Designing a minibinder against a bacterial GNAT acetyltransferase domain

The site on this acetyltransferase (GNAT) domain-containing protein posed a mixed chemical problem. Aromatic side chains lay among charges of both signs and glycine-rich loops, so a binder had to cover greasy surface without leaving polar groups stranded.

The target sequence: MADKKDYEALFMEMHPGFFEREYIRSINEEWSYEEMILRLDEFDPDAYQKTFDSDISFGLFRGSPDELHAAVEQVIPDWVKLYDGKSRVYCGFVNGKIASFCMIEDMGEHLLEGQKIKIGGPGCVGTVPEYRNRGLGLVMVRDVTRILKEEGYDLSYIHYTGVAPWYAKLGYKTILKWNKHGIL

The starting binder, 67 residues long: SSSSSSESDSEETREVLRRFYQAIEADDSDELNSIIEYVRDNMPPEVAEDVLGYLEFRNPDYDFRPP

A model of the two together, with the target as the first chain:
């Protein structure tokens, strides 16, 4: 069973020099964040169910980059440059319009508990303000988590979250907490 | 814990964050909106800006953006 030292080593391999980055050093002293994982062999996507009206759908985004960037800009403009086409994008749609979005990220292979493991995760998760409070975002994350399971990933990894209880509804578990000064 | 003035401000911020976590866990949109209004109405402006910014970055399903 992995312990805190194992997860710290994983974090430092995935995010080298993290605590020396200017945007991390400028974080408010009071803020802390969490790293979370879900072991995909333990994930049951059917355990979380939500039914939507027929105007709501989910799937890989195949449309215009301009449409995607417009949706992302409504949530966090700084993420527009991160949606650069290198990762697949998964969306929730309302009447065919982008309502929620995230990337399906491949985070590579790493050593954990002496085993080589394949890690992926949802990245830059957001919901357009007009479409919030309908449960779209969490279903989208469930779907991305299911895709990673089906594609043979071992872990789904959430980096830099302030809303751990939200991801926890799908079975994600916190492995590390940190603030601007380091891992807690 | 200390009961100094700076400790009081930190304790209020921690209370707001605890309310936020509980509201997220409960899917309580009314409470989330109440927290935003409380922060805007009752905390010093510079503290409120920091707290609201933190909440905005972390709620993919709820609207916490300051006006």
């Amino acid at each position: 069973m992995a312990d805190k030292k194992d997860y710290e080593a994983l974090f430092m391999e995935m995010h080298p020099g993290f605590f020396e980055r200017e945007y991390i050093r400028s974080i408010n002293e009071e803020w802390s964040y969490e790293e979370m994982i879900l072991r995909l062999d333990e994930f049951d996507p059917d355990a979380y169910q939500k039914t939507f009206d027929s105007d709501i759908s989910f799937g890989l985004f195949r449309g215009s980059p301009d449409e995607l960037h417009a949706a992302v800009e409504q949530v966090i403009p700084d993420w527009v440059k991160l949606y650069d086409g290198k990762s697949r994008v998964y969306c929730g749609f309302v009447n065919g319009k982008i309502a929620s979005f995230c990337m399906i990220e491949d985070m590579g292979e790493h050593l954990l508990e002496g085993q080589k493991i394949k890690i992926g995760g949802p990245g830059c998760v957001g919901t357009v303000p007009e479409y919030r409070n309908r449960g779209l975002g969490l279903v989208m994350v469930r779907d991305v988590t299911r895709i990673l399971k089906e594609e043979g990933y071992d872990l789904s990894y959430i980096h830099y979250t302030g809303v751990a209880p939200w991801y926890a509804k799908l079975g994600y578990k916190t492995i590390l907490k940190w603030n601007k000064h380091g891992i807690l | 814990s200390s009961s100094s003035s700076s400790e009081s401000d930190s304790e209020e911020t921690r209370e707001v964050l605890r309310r936020f976590y509980q509201a997220i866990e409960a899917d309580d949109s009314d409470e989330l909106n109440s927290i935003i209004e409380y922060v805007r109405d009752n905390m010093p402006p510079e503290v409120a800006e920091d707290v609201l910014g933190y909440l905005e970055f972390r709620n993919p399903d709820y609207d916490f953006r300051p006006p």

All structures were computed, and effects on binding were judged from a model's assessment of the interface, without measurement. Each design was made from, and compared with, the baseline, meaning the best design up to then. Every replacement was in the binder.

The first design combined Gln22→Glu, Ser29→Ala and Asn59→Asp. Gln22 had no consistent partner, Ser29 grazed target Asn133, and Asn59 grazed target Arg132 and Val163. Predicted binding was weaker, and no reliable pose emerged. Such marginal contacts did little to explain the loss.

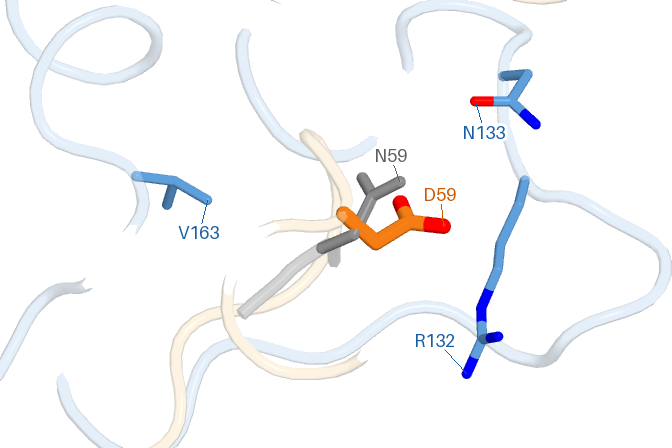
Asn59→Asp near Arg132, Asn133 and Val163, with the old side chain gray, the new one orange and target residues blue. Here and below, any dashes link polar atoms that lie close in one sampled model; the text follows the consensus of the predictions, so the two can differ.

Next came Phe57→Val, Pro60→Met and Tyr62→Asp. Phe57 had rested on target Ile76 and Pro60 on target Gly126 and Trp166, while Tyr62 only brushed target Arg132. The modelled interaction got weaker, with no trustworthy placement. Disturbing the third helix's packing was a plausible cause, though no single replacement could be blamed.

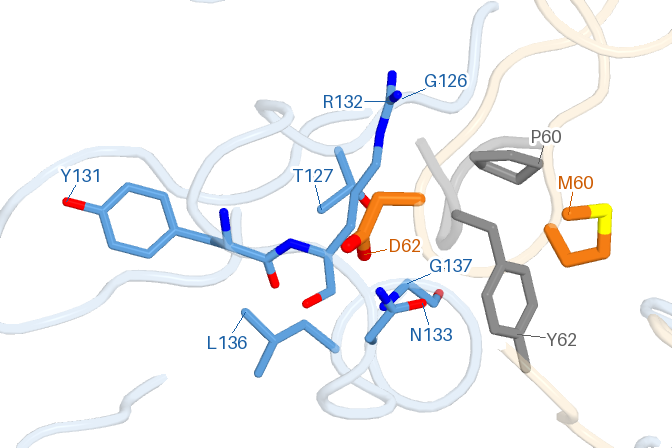
Tyr62→Asp and Pro60→Met laid onto the earlier pose, near target Gly126, Thr127, Arg132 and Asn133.

Arg58→Asp was tried alone, at a third-helix position that had packed against target Tyr33 and Gly162. Computed binding went up. The binder shifted, and Asp58 hydrogen-bonded to target Thr161 and the Gly162 backbone while packing against Thr161 and Val163. Binder Thr13 and Arg14 gained packing on target Glu30, and binder Asp61 on target Gly135. A carboxylate, able to accept hydrogen bonds, probably suited this loop better than a long cation. This became the baseline.

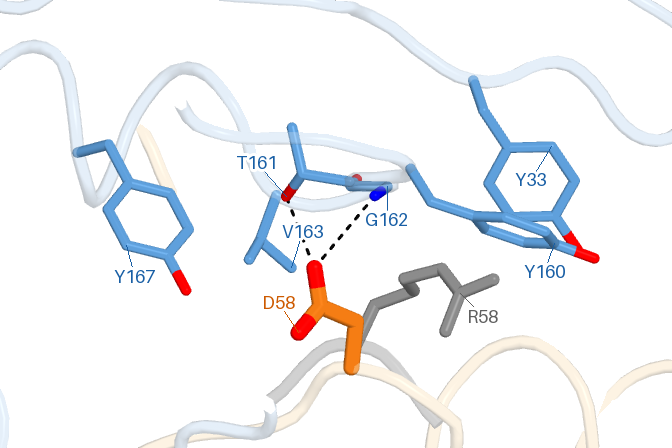
Arg58→Asp beside target Tyr33, Thr161, Gly162 and Val163.

The following design carried Phe20→Leu, Asn59→Asp and Tyr62→Met. Phe20 had covered target Val163, Asn59 skimmed target Arg132, and Tyr62 now lay against target Trp166. Predicted affinity was much lower, and the binder could not be placed with confidence. Giving up both rings may have loosened the packing around Val163 and Trp166.

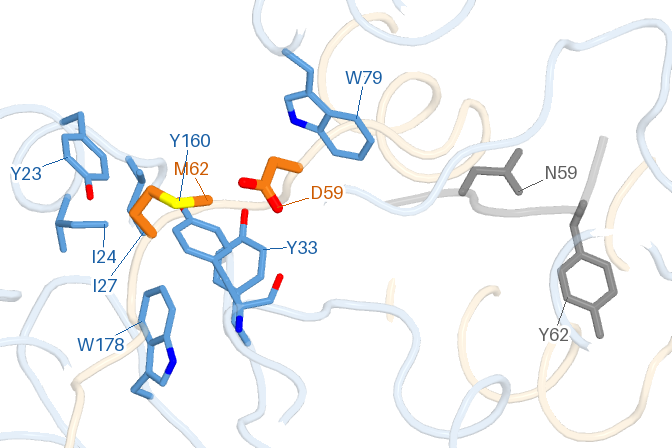
Tyr62→Met and Asn59→Asp laid onto the earlier pose, with target Tyr33, Trp79, Tyr160 and Trp178 among the residues drawn.

Tyr21→Ala and Glu25→Ile altered the first helix, where both old residues had packed on target Pro165. Tyr21 also hydrogen-bonded to target Glu34, and the backbone of Glu25 to target Lys169. The pair was predicted to diminish binding. Ile25 still packed on Pro165, but Ala21 hardly reached it, both hydrogen bonds vanished, and binder Thr13 and Arg14 let go of target Glu30. Alanine could supply neither tyrosine's ring nor its hydroxyl, which likely contributed.

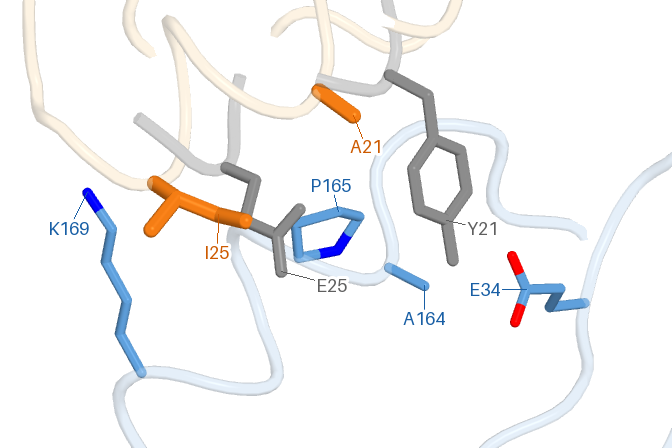
Tyr21→Ala and Glu25→Ile near target Glu34, Pro165 and Lys169.

Arg14→His, Glu25→Tyr and Phe57→Leu were then made together. Arg14 had formed a salt bridge with target Glu30, Glu25 met target Pro165 and Lys169, and Phe57 now leaned on target Tyr33 and Tyr160. Computed binding went down sharply, leaving no dependable pose. Histidine, shorter and mostly neutral, would be a poor partner for Glu30, although the other replacements could also have mattered.

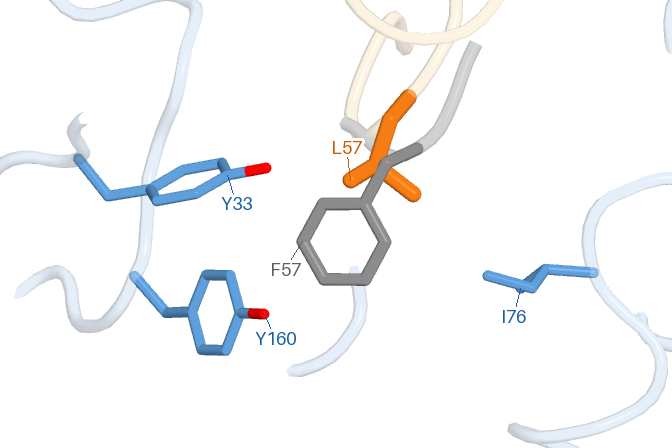
Phe57→Leu among target Tyr33, Ile76 and Tyr160.

Another design paired Arg14→Asp with Asp58→Tyr, changing the residue salt-bridged to target Glu30 and the one hydrogen-bonded to target Thr161 and Gly162. The modelled interaction got far weaker, and the pose was uncertain. Asp14 would face a like charge and Tyr58 would put a bulky ring where a carboxylate had fitted, so either could have been responsible.

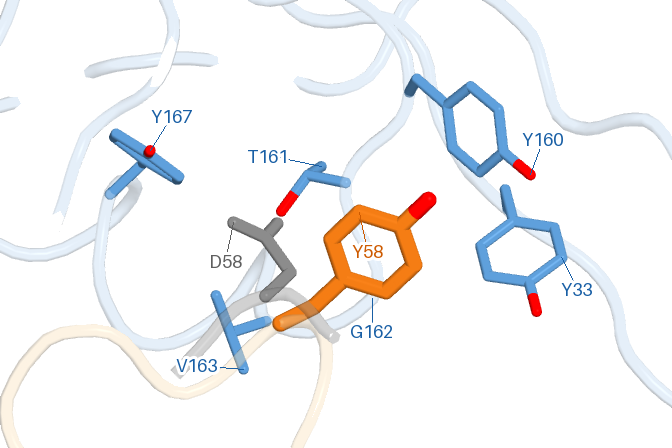
Asp58→Tyr beside target Tyr33, Thr161, Gly162 and Val163.

Pro60→Gly was tested singly. The proline had packed against target Val125, Val163 and Trp166, with its backbone hydrogen-bonded to target Thr127. Predicted binding was much weaker, and no convincing complex formed. Glycine removed both the ring's surface and its restraint on the backbone, which this baseline apparently could not spare.

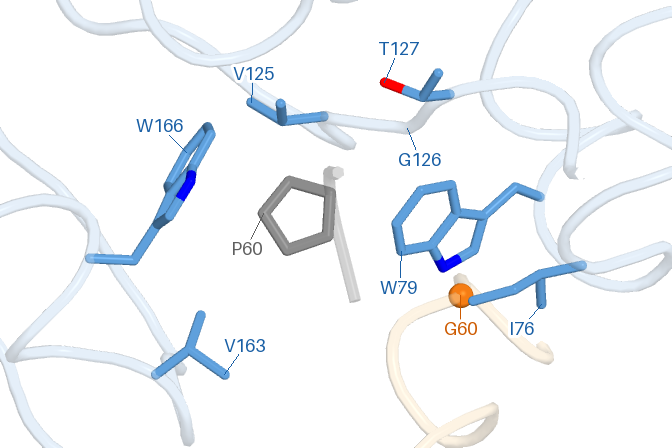
Pro60→Gly laid onto the earlier pose, near target Val125, Thr127, Val163 and Trp166.

Glu25→Ala, Asp61→Glu and Arg65→Glu followed. Glu25 had touched target Pro165 and Lys169, and Arg65 just reached target Pro129. Asp61 sat against target Gly135, Gly137 and Trp166, hydrogen-bonding to the backbone of Asn133, Leu136 and Gly137. Together the replacements were predicted to boost binding. Glu61 kept those contacts, added packing on target Thr127, and gained hydrogen bonds to Trp166 and the Leu138 backbone. Ala25 still met Pro165, and Glu65 had no steady partner. Backbone amides at the start of a helix attract carboxylates, and the longer acid may have reached them better, though its effect was not isolated. The baseline took on all three replacements.

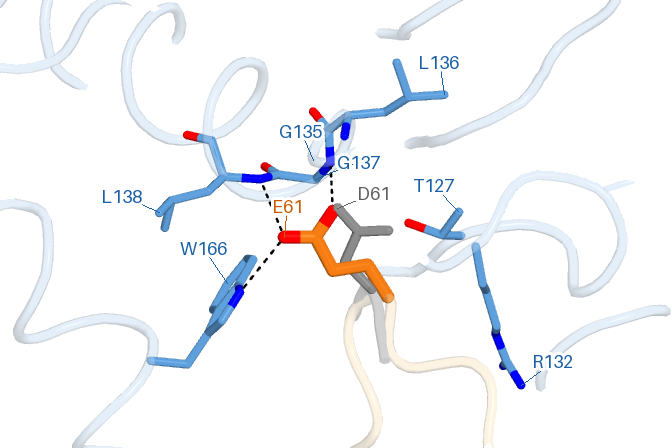
Asp61→Glu with target Thr127, Gly135, Leu136, Gly137, Leu138 and Trp166.

Arg14→His and Phe20→Leu were next combined, at the first helix's contacts with target Glu30 and Val163 respectively. Predicted affinity was far lower, without a credible pose. Losing a salt bridge and an aromatic contact together offered a likely reason, but their shares could not be separated.

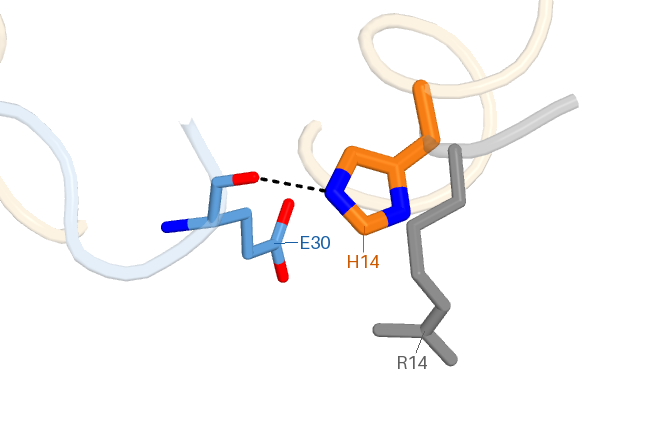
Arg14→His opposite target Glu30.

In the design with Ser10→Lys and Asp58→Glu, the old serine had scarcely touched target Glu30, while the aspartate had hydrogen-bonded to target Thr161 and the backbone of Gly162 and Val163. The modelled interaction got stronger. Lys10 packed on Glu30, and Glu58 packed on target Tyr33 and Gly162, keeping only the Gly162 hydrogen bond. Binder Phe57 gained contact with target Trp79. Lysine plausibly suited the acidic loop while position 58 retained its carboxylate, but neither could be credited alone. Both were carried forward.

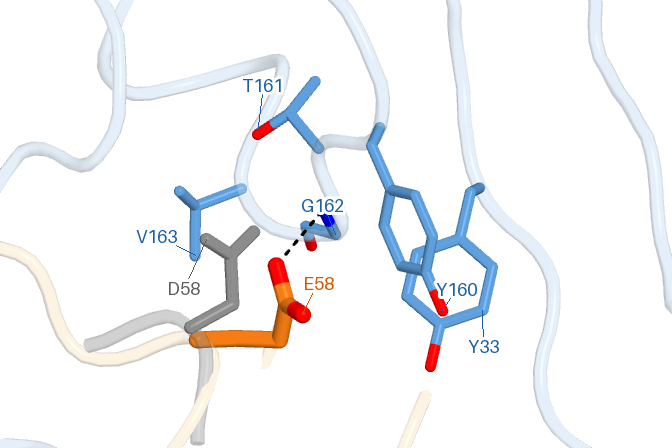
Asp58→Glu beside target Tyr33, Thr161, Gly162 and Val163.

Tyr54→Phe, Tyr62→Ala and Pro67→Phe came next. Tyr54 had packed on target Trp31 and Tyr33 and hydrogen-bonded to the Ser32 backbone, Tyr62 lay on target Trp166, and Pro67 had no regular contact. Computed binding went down steeply, and the placement was unreliable. The missing hydroxyl at 54 and the missing ring at 62 were both possible causes.

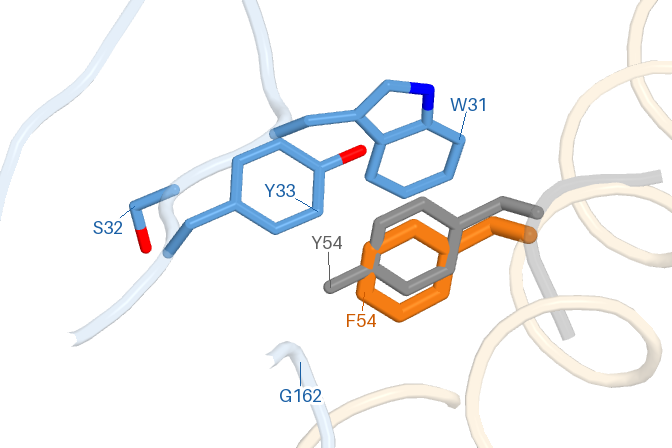
Tyr54→Phe near target Trp31, Ser32, Tyr33 and Gly162.

Ser29→Ile was then paired with Tyr62→Ala. The serine had brushed target Asn133, and the tyrosine had rested on target Trp166. Predicted binding was much weaker. In a shifted pose, Ile29 packed on Asn133 but Ala62 found no stable partner, and binder Tyr54 and Pro60 lost contacts with target Ser32 and Val163 respectively. The new packing apparently could not offset those losses.

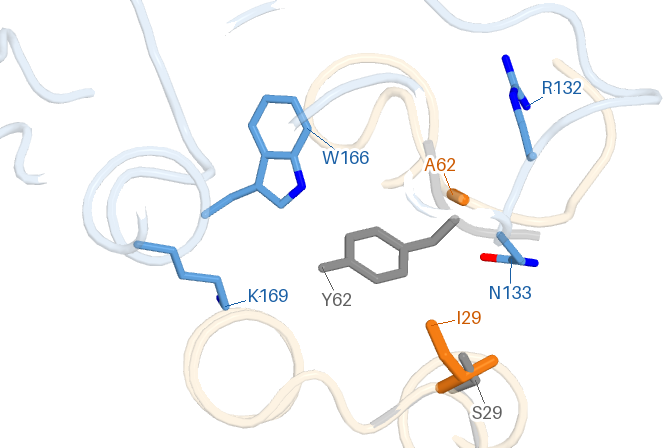
Tyr62→Ala and Ser29→Ile near target Arg132, Asn133, Trp166 and Lys169.

A further design changed three tyrosines through Tyr21→Arg, Tyr54→Phe and Tyr62→Ala. On the target, Tyr21 had engaged Glu34 and Pro165, Tyr54 the stretch from Trp31 to Tyr33, and Tyr62 the ring of Trp166. The set was predicted to diminish binding greatly, and it gave no secure pose. Perhaps too many separate contacts had been disturbed at once.

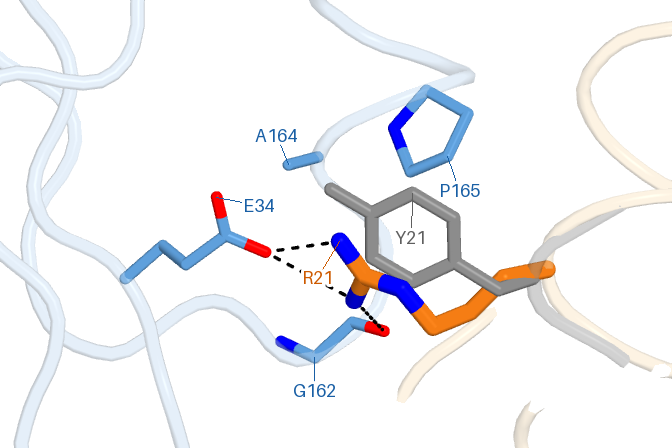
Tyr21→Arg near target Glu34, Gly162, Ala164 and Pro165.

Tyr21→Arg and Tyr62→Ala were also tried with Phe64→Ile. The tyrosines had contacted target Glu34, Pro165 and Trp166, whereas Phe64 had no lasting partner. Predicted affinity was again far lower, with the pose unresolved. Arginine could in principle pair with Glu34, but nothing here suggested that it made up for the lost rings.

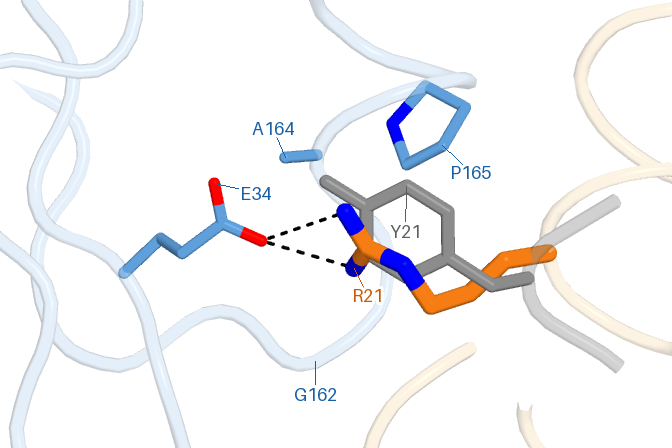
Tyr21→Arg with target Glu34 and Pro165, alongside Gly162 and Ala164.

Tyr62→Ala was then made alone, removing the ring that packed on target Trp166. The modelled interaction got much weaker. The binder moved, Ala62 merely grazed target Arg132 and Val163, binder Glu56 lost a salt bridge to Arg132, and binder Pro60 left target Thr127 and Val163 for Val75. In this setting the tyrosine seemed to hold the end of the helix in place. Its removal could have accounted for much of the loss in the earlier designs containing Ala62.

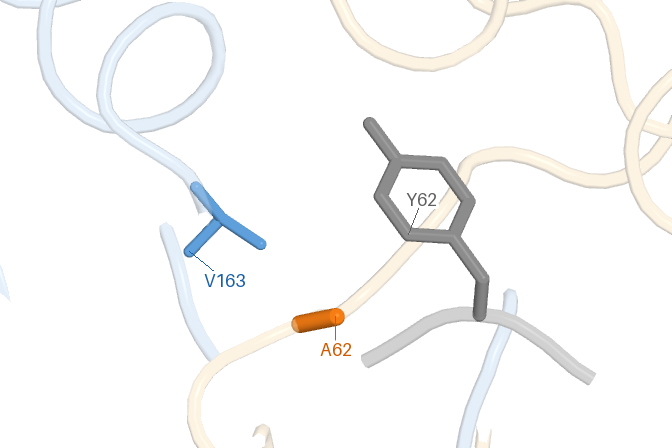
Tyr62→Ala near target Val163, with the old binder laid onto the new pose.

Tyr54→Phe was next joined by Phe64→Ile and Glu65→Ser. Of the old residues, only Tyr54 had steady contacts, with target Trp31, Ser32 and Tyr33. Computed binding went down a long way, and no firm pose was found. The tyrosine hydroxyl may have mattered, though changes to the binder's tail could not be excluded.

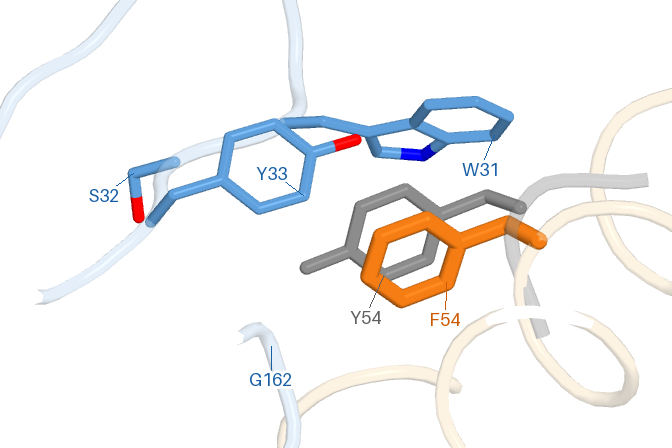
Tyr54→Phe beside target Trp31, Ser32 and Tyr33.

Pro60→Gly, Tyr62→Ala and Glu65→Ser were then combined. Pro60 had packed on target Val163 and Trp166 and bonded through its backbone to Thr127, Tyr62 lay on Trp166, and Glu65 had no steady contact. Predicted binding was stronger. Gly60 made a backbone-to-backbone hydrogen bond with Thr127, while Ala62 packed on Val163 and Trp166 and hydrogen-bonded to Trp166 through its backbone. Ser65 packed on target Arg132 and hydrogen-bonded to Asn133. Binder Glu61 turned to target Thr161 and Val163, and binder Tyr54 gave up its bond to target Ser32. Gly60 and Ala62 had each sharply weakened predicted binding when tried alone, albeit on different baselines. Together with Ser65, they probably let this segment settle into a new arrangement. This became the baseline.

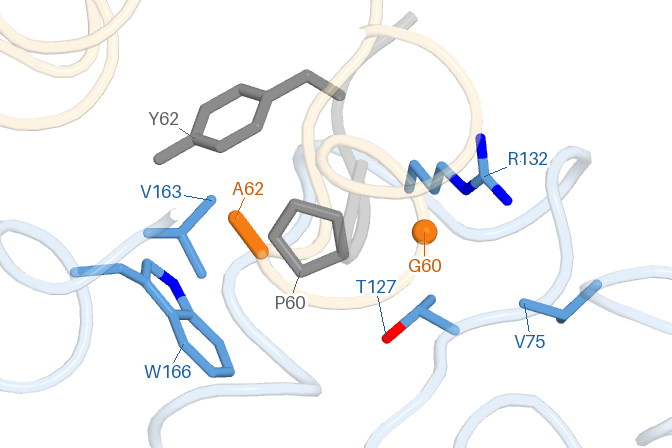
Pro60→Gly and Tyr62→Ala near target Thr127, Arg132, Val163 and Trp166, with the old binder laid onto the new pose.

That design was the best of the run, with a confidently modelled interface and far higher predicted affinity than the start. It carried Ser10→Lys, Glu25→Ala, Arg58→Glu, Pro60→Gly, Asp61→Glu, Tyr62→Ala and Arg65→Ser.

The final sequence: SSSSSSESDKEETREVLRRFYQAIAADDSDELNSIIEYVRDNMPPEVAEDVLGYLEFENGEADFSPP

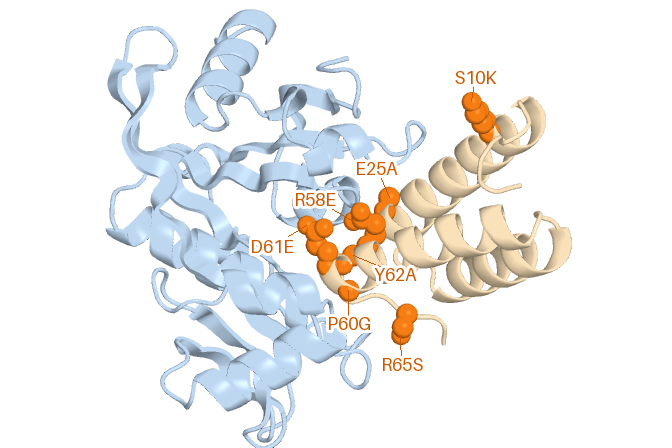
The whole final complex, with the target pale blue, the binder pale orange and side chains that differ from the start as orange spheres.

Overall, the predictions favored complementary charges at the edges, with binder Lys10 and Arg14 facing target Glu29 and Glu30, and binder Asp27 facing target Lys169. They favored keeping hydrophobic and aromatic cover, with binder Leu17 and Tyr54 on target Trp31, binder Phe20, Tyr21 and Ile24 over target Val163, Pro165 and Trp166, and binder Phe57 on target Ile76 and Trp79. Tyr21 also supplied a hydrogen bond to target Glu34. Designs that replaced Arg14, Phe20, Tyr21, Tyr54 or Phe57 all had weaker predicted binding, though each carried other replacements too.

The clearest single preference was for an acid over arginine at binder position 58, beside target Gly162. Acids also suited the neighboring stretch, where binder Glu61 ended up bonded to target Thr161 and Tyr167, and binder Asp63 took over the backbone of target Leu136 and Gly137. At binder positions 60 and 62, the predictions favored either proline with tyrosine or, better, glycine with alanine accompanied by Ser65. The change to avoid was shrinking just one of that pair.